Scientist: The target is the Inhibitor I9 domain-containing protein from Saccharomycetales, possibly just one domain of it.

Target sequence: MAGKSFIVTLKESAPDAQVAQFKRSINELGGAITHEFSLIKGYTVKLPEELHINKLKEGFNPIIANVEEDKEVHTQN

Starting binder: SLRRALQRVILRSYEKVAKRDLINSLVRAMSRALGKSERVMRREVDRLFNQAARKWGIPLDLPGDARLSFARVLAIIESIYVAVEAAQ

Modelled complex:
Amino acid sequence: MAGKSFIVTLKESAPDAQVAQFKRSINELGGAITHEFSLIKGYTVKLPEELHINKLKEGFNPIIANVEEDKEVHTQN
Amino acid sequence: SLRRALQRVILRSYEKVAKRDLINSLVRAMSRALGKSERVMRREVDRLFNQAARKWGIPLDLPGDARLSFARVLAIIESIYVAVEAAQ
């Protein structure tokens, strides 16, 4: 099944250690960060199953500023 | 600075914004940050907006009242920032 993409924005106050942990957790769920934004702590995250975003939200709730499913933006390579 | 000005626009756009309102916000923020008149800056923003929209697969012919998701806003502003920094 094709995975789903989300844009996850972390709070600017998020400690670097927790940001690193967030990124590792995505890989542990079998997902990938397909894009890292430079202006904010924001990441396009591709997850193999939609329910995995709920695990990320629960585990990182204190540092998450926003989560949105990415249906309207397509990477162009 | 341009970086902070654009960060502020992004952080105010978590809810959907109309295309027209986003462009107006970018014109004001970039005019102040770059020291250019809003008329000059509007032309530049229009060009950069369309360039970013093509890069990210966002339709170029959206009406001004079309509401843009945060995903689209973030992608557009990030691309504009990179383009301006590359040109200095």

Colleague: Every structure and binding outcome here is a computed prediction, with no measurement behind it.

Scientist: What does E78F, in the binder's fourth helix, do?

Colleague: It is expected to hurt. Binder E78 rests against target F37 and S38, hydrogen bonding to S38 and to the backbone of S38 and L39. Phenylalanine cannot make those bonds, which may explain the loss, but this candidate cannot be placed reliably on the target, so its contacts are unknown.

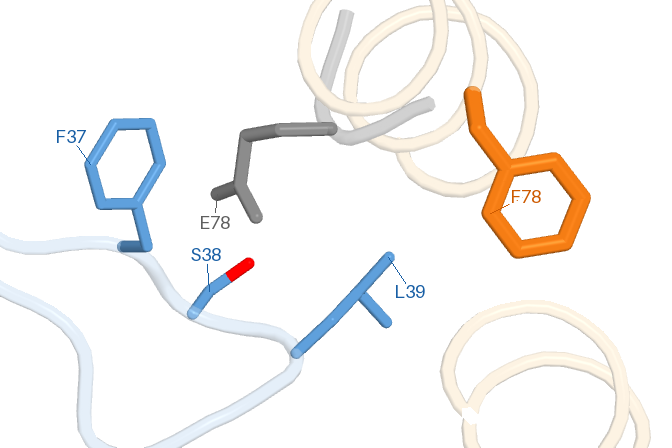
E78F is overlaid on the earlier design's pose, with the old side chain gray, the new one orange, and target F37, S38 and L39 blue. Only one of the repeated predictions is pictured each time, with dashes for its possible hydrogen bonds; a bond that most other predictions lack is treated as absent in the text.

Scientist: And E78D at the same position?

Colleague: Predicted binding is improved, and this becomes the working design. Aspartate gives up the bond to the target's S38 side chain but keeps the packing and both backbone bonds. A shorter acid may hold that loop with less flexibility to lose.

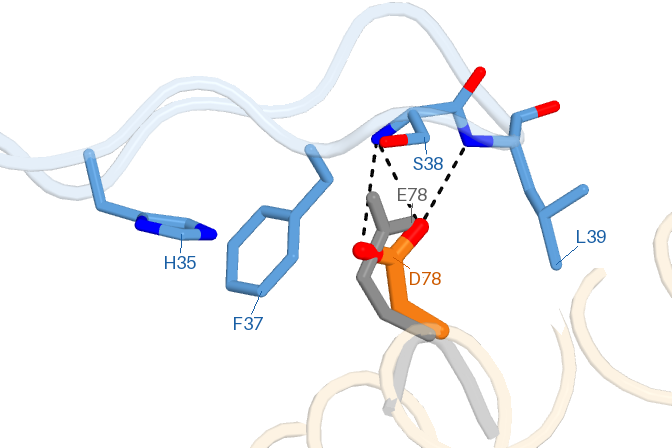
E78D is shown with target H35, F37, S38 and L39.

Scientist: How about R72T, earlier in that helix?

Colleague: Predicted binding is unchanged, so R72 stays. The binder's arginine lies against target E72 and V73 and forms a salt bridge with E72, whereas threonine only grazes them. Elsewhere, binder Y81 gains target S38 and binder W56 loses target H74. The salt bridge seems dispensable in this setting.

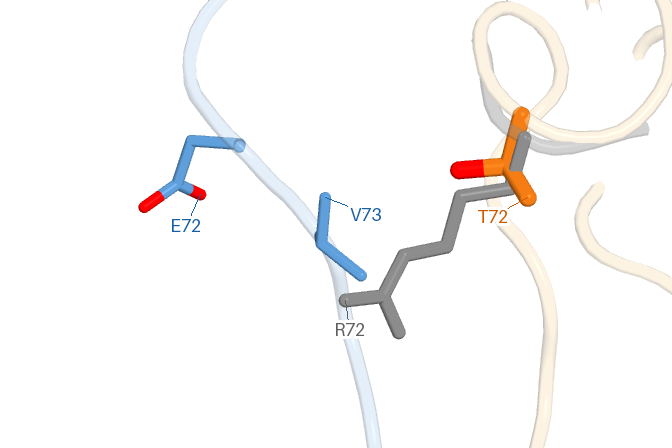
R72T appears beside target E72 and V73.

Scientist: What about K55N in the third helix?

Colleague: It makes little predicted difference and is not kept. Binder K55 shares a backbone-to-backbone hydrogen bond with target Q76, while asparagine just brushes target H74 and Q76. That bond to the target's tail probably contributes little.

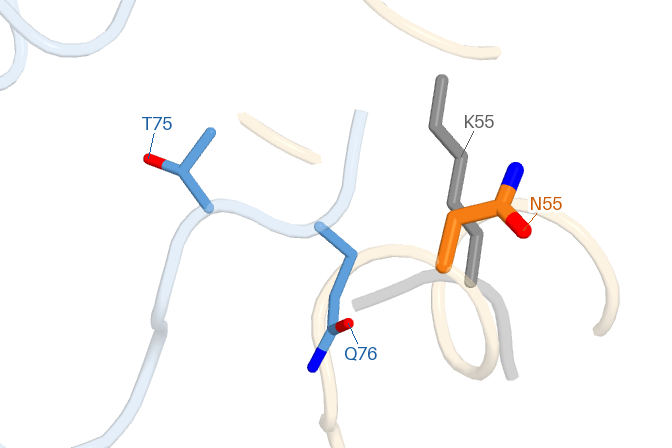
K55N is drawn with target T75 and Q76.

Scientist: What happens with A71L in the fourth helix?

Colleague: Predicted affinity holds level, and A71 remains. The alanine touches target I7, and its backbone hydrogen bonds to target E68. Leucine keeps I7 and reaches target D70 and V73 but loses the bond, so the changes may cancel.

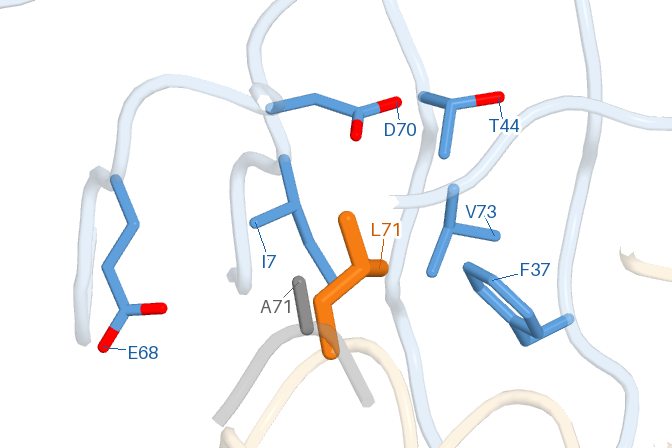
A71L sits among target I7, E68, D70 and V73.

Scientist: And A75R, a turn further along?

Colleague: This candidate is predicted to bind more tightly, so A75R joins E78D in the working design. Alanine hardly reaches target F37. Arginine lies against that ring and forms a salt bridge with target D70, apparently suiting a spot where a nonpolar surface adjoins an acid. Binder F70 also gains packing against target E68, although contacts with target V73 and T75 drop away.

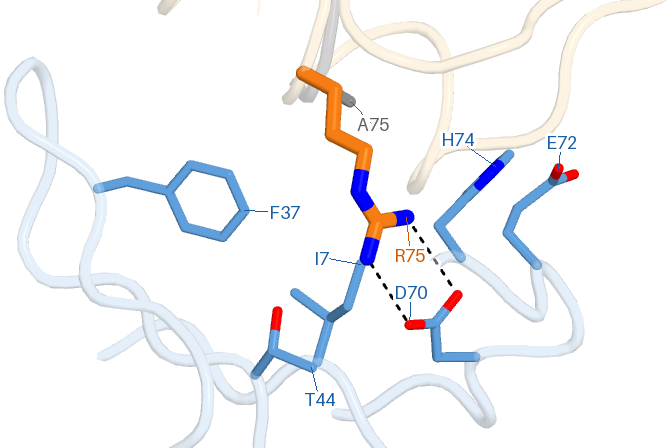
A75R is shown with nearby target residues, including F37 and D70.

Scientist: What does L74F do next door?

Colleague: The modelled interaction gets weaker, so leucine stays. Binder L74 nestles against the hydrophobic target residues F37 and I40. Phenylalanine keeps both and adds target I7, while binder Q7 and Y81 also gain contacts. Those additions don't explain the decline; perhaps the rigid ring fits less comfortably.

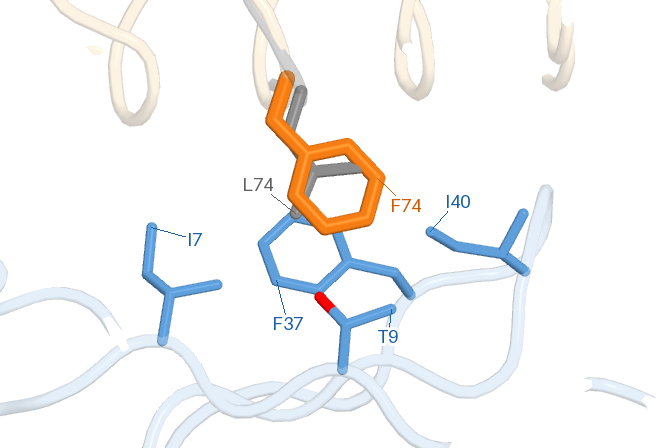
L74F faces target I7, T9, F37 and I40.

Scientist: What about L74K?

Colleague: Predicted affinity decreases, and the edit is dropped. Lysine still touches target F37 and I40, adding a hydrogen bond to target T9 and a salt bridge with target E68. These probably fail to repay the cost of drawing a charge out of water into a hydrophobic patch.

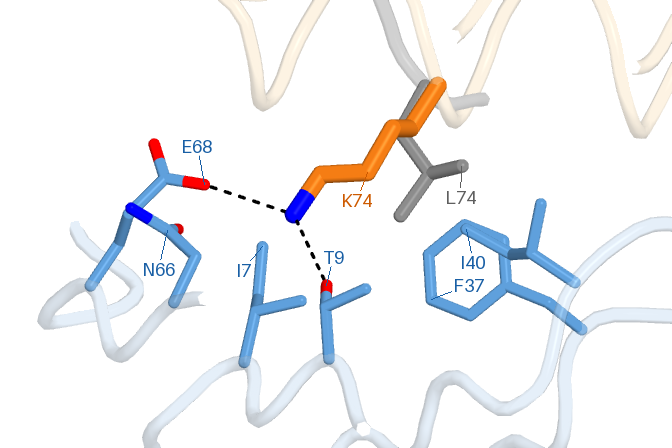
L74K is drawn with target T9, F37, I40 and E68.

Scientist: How does W56F, in the third helix, fare?

Colleague: It is predicted to bind more weakly, so W56 is retained. The tryptophan leans on target H35, while the smaller phenylalanine makes no lasting contact, suggesting that reach matters. Binder Y14 gains target T9, but binder R3, F70 and R72 each lose an interaction.

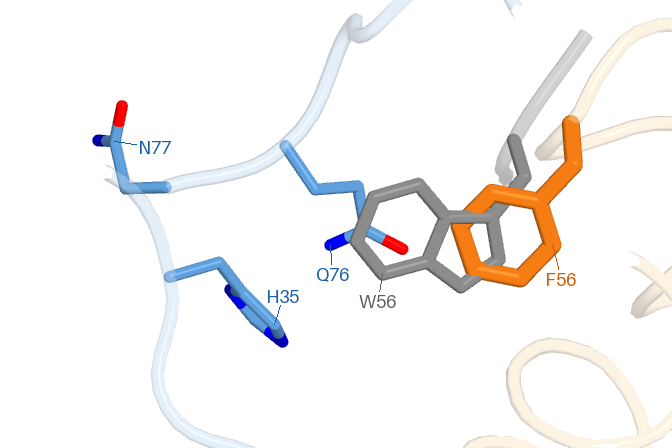
W56F appears with target H35, Q76 and N77.

Scientist: Back in the fourth helix, what about D78A?

Colleague: Predicted binding is sharply reduced, and D78 stays. Alanine only skims target F37 and L39, and the hydrogen bonds to the target's S38 and L39 backbone vanish. Together with E78F and E78D, this suggests that an acid gripping that loop anchors the interface.

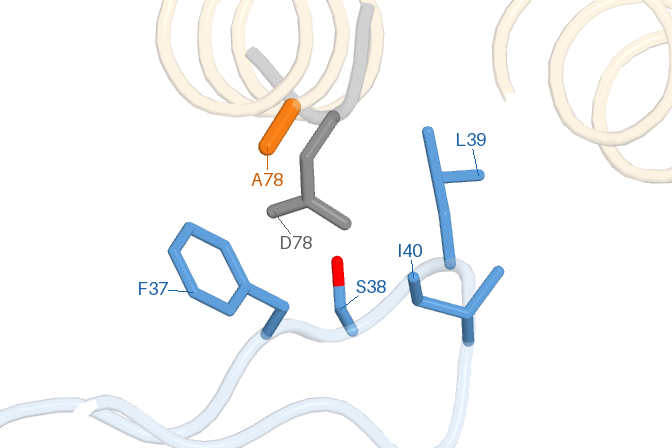
D78A is shown against target F37, S38, L39 and I40.

Scientist: And G57N, in the loop after the third helix?

Colleague: The modelled interaction is about the same, so the working design keeps glycine. Neither residue has a persistent contact with the target, which fits the lack of effect.

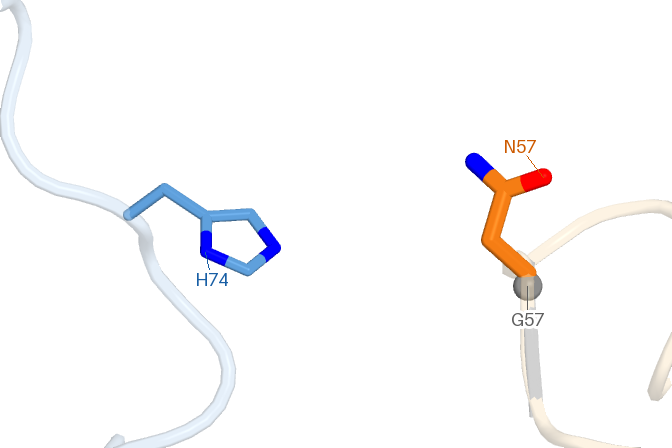
G57N is drawn near target H74.

Scientist: What does R72L do?

Colleague: It is expected to hurt and is set aside. Binder R72 has packing and a salt bridge with target E72, and leucine holds on to nothing. Yet threonine lost that bridge without penalty, so the bridge alone is no explanation. Leucine may suit this polar spot less well, or the arrival of A75R may have changed what the position needs.

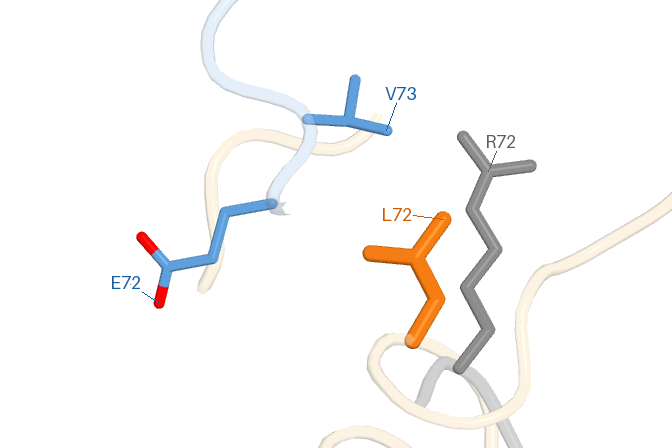
R72L appears beside target E72 and V73.

Scientist: How about I10L in the first helix?

Colleague: Predicted affinity increases, and I10L is carried forward. Isoleucine touches target L39 and I40, while leucine touches only I40. However, binder I77 now meets target L39 and binder Y81 meets target S38, though binder R3 loses its bond to the S38 backbone. Moving the side chain's branch may let the neighbours settle better around the target loop.

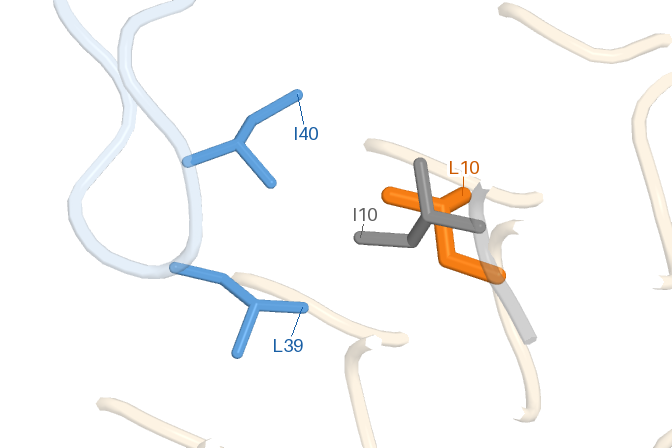
I10L is shown with target L39 and I40.

Scientist: What happens with R75K in the fourth helix?

Colleague: Predicted binding is reduced, so arginine stays. Both residues contact target F37 and form a salt bridge with target D70, so the local contacts don't explain it. Elsewhere, binder R3 loses a salt bridge with target E12, while other contacts appear. Arginine's broad, flat tip may simply fit this site better.

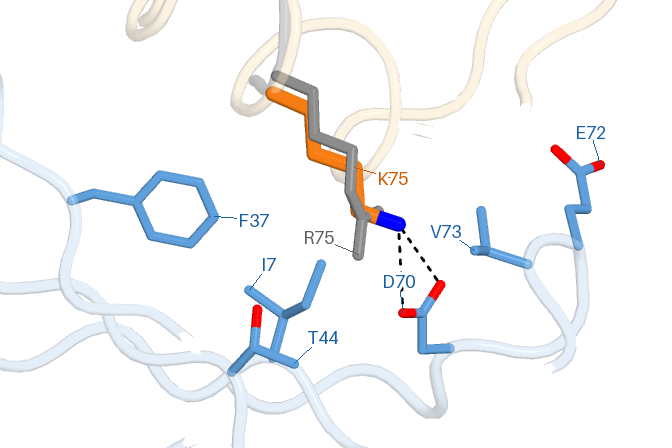
R75K is drawn among target residues including F37 and D70.

Scientist: And K16P, in the loop after the first helix?

Colleague: The modelled interaction gets stronger, and K16P enters the working design. Neither lysine nor proline steadily contacts the target, but binder Q7 gains a hydrogen bond to target E12 and binder L11 now meets target I40. Proline restricts the backbone, so it may act indirectly by positioning the first helix.

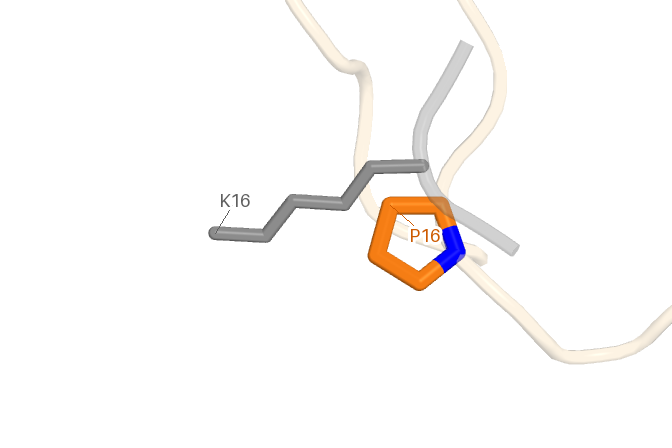
K16P is shown with no target residue close enough to draw.

Scientist: What about F70Y in the fourth helix?

Colleague: Predicted binding is unchanged, and F70 remains. Both rings rest on target E68, and tyrosine adds a hydrogen bond to target T9. That bond may merely replace bonds to water, leaving no net gain.

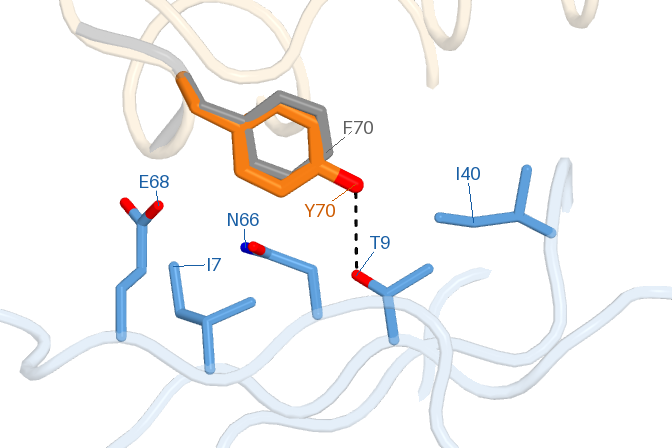
F70Y appears with target T9, N66 and E68.

Scientist: How does Q7S, in the first helix, compare?

Colleague: Predicted affinity is about level, so the edit is not adopted. Binder Q7 lies against target L39 and hydrogen bonds to its backbone and to target E12. Serine scarcely reaches target L39 and I40, and binder R3 loses its packing against L39. The contacts don't explain why these losses cost so little.

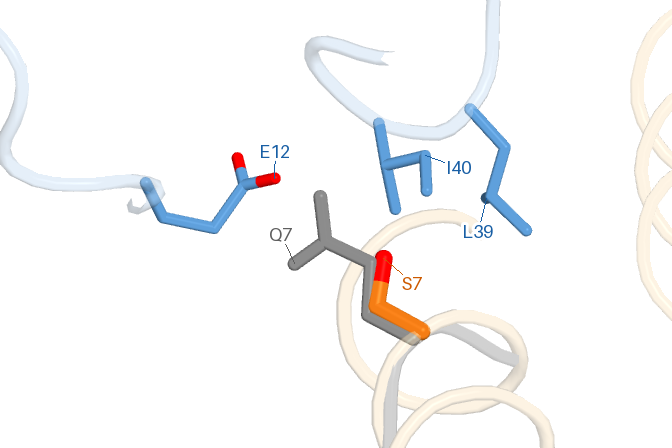
Q7S is shown with target E12, L39 and I40.

Scientist: And L74Y in the fourth helix?

Colleague: That candidate is predicted to bind far more weakly, and leucine stays. Like phenylalanine, tyrosine keeps target F37 and I40 and adds target I7, while binder Q7 gains target I40. The larger penalty may come from combining an awkward ring with a polar hydroxyl that finds no partner.

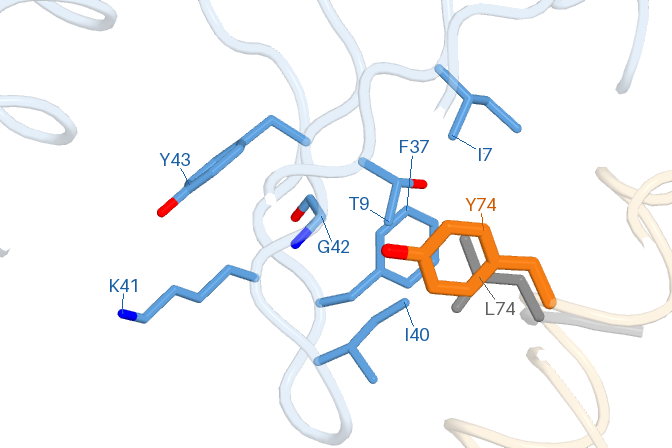
L74Y sits among target residues including I7, T9, F37 and I40.

Scientist: Which design comes out best overall?

Colleague: The one with E78D+A75R+I10L+K16P. It is predicted to bind much more tightly than the start, and its interface is modelled with confidence.

Its sequence: SLRRALQRVLLRSYEPVAKRDLINSLVRAMSRALGKSERVMRREVDRLFNQAARKWGIPLDLPGDARLSFARVLRIIDSIYVAVEAAQ

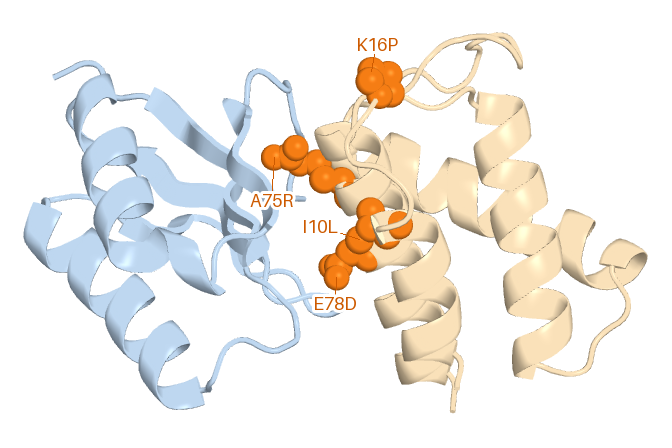
The whole final complex shows the target in pale blue and the binder in pale orange, with the side chains changed by E78D+A75R+I10L+K16P as orange spheres.

Scientist: So what does this target want from a binder?

Colleague: The predictions favor a close fit around the target loop from F37 to I40. On the binder, that means an acid at 78, preferably aspartate, to bond with the loop's backbone, and leucine at 74 against target F37 and I40. They favor arginine at binder position 75, spanning target F37 and D70, and tryptophan at 56, reaching target H35. Binder L10 helps cover the loop alongside L6, L11, I77 and Y81, while P16 seems to help from a distance.

They argue against alanine or phenylalanine at binder position 78, an aromatic ring or lysine at 74, lysine at 75, phenylalanine at 56 and leucine at 72. The edits tried at 7, 55, 57, 70 and 71 matter little. Extra contacts alone do not raise predicted affinity; the side chain's shape and polarity appear to count for more.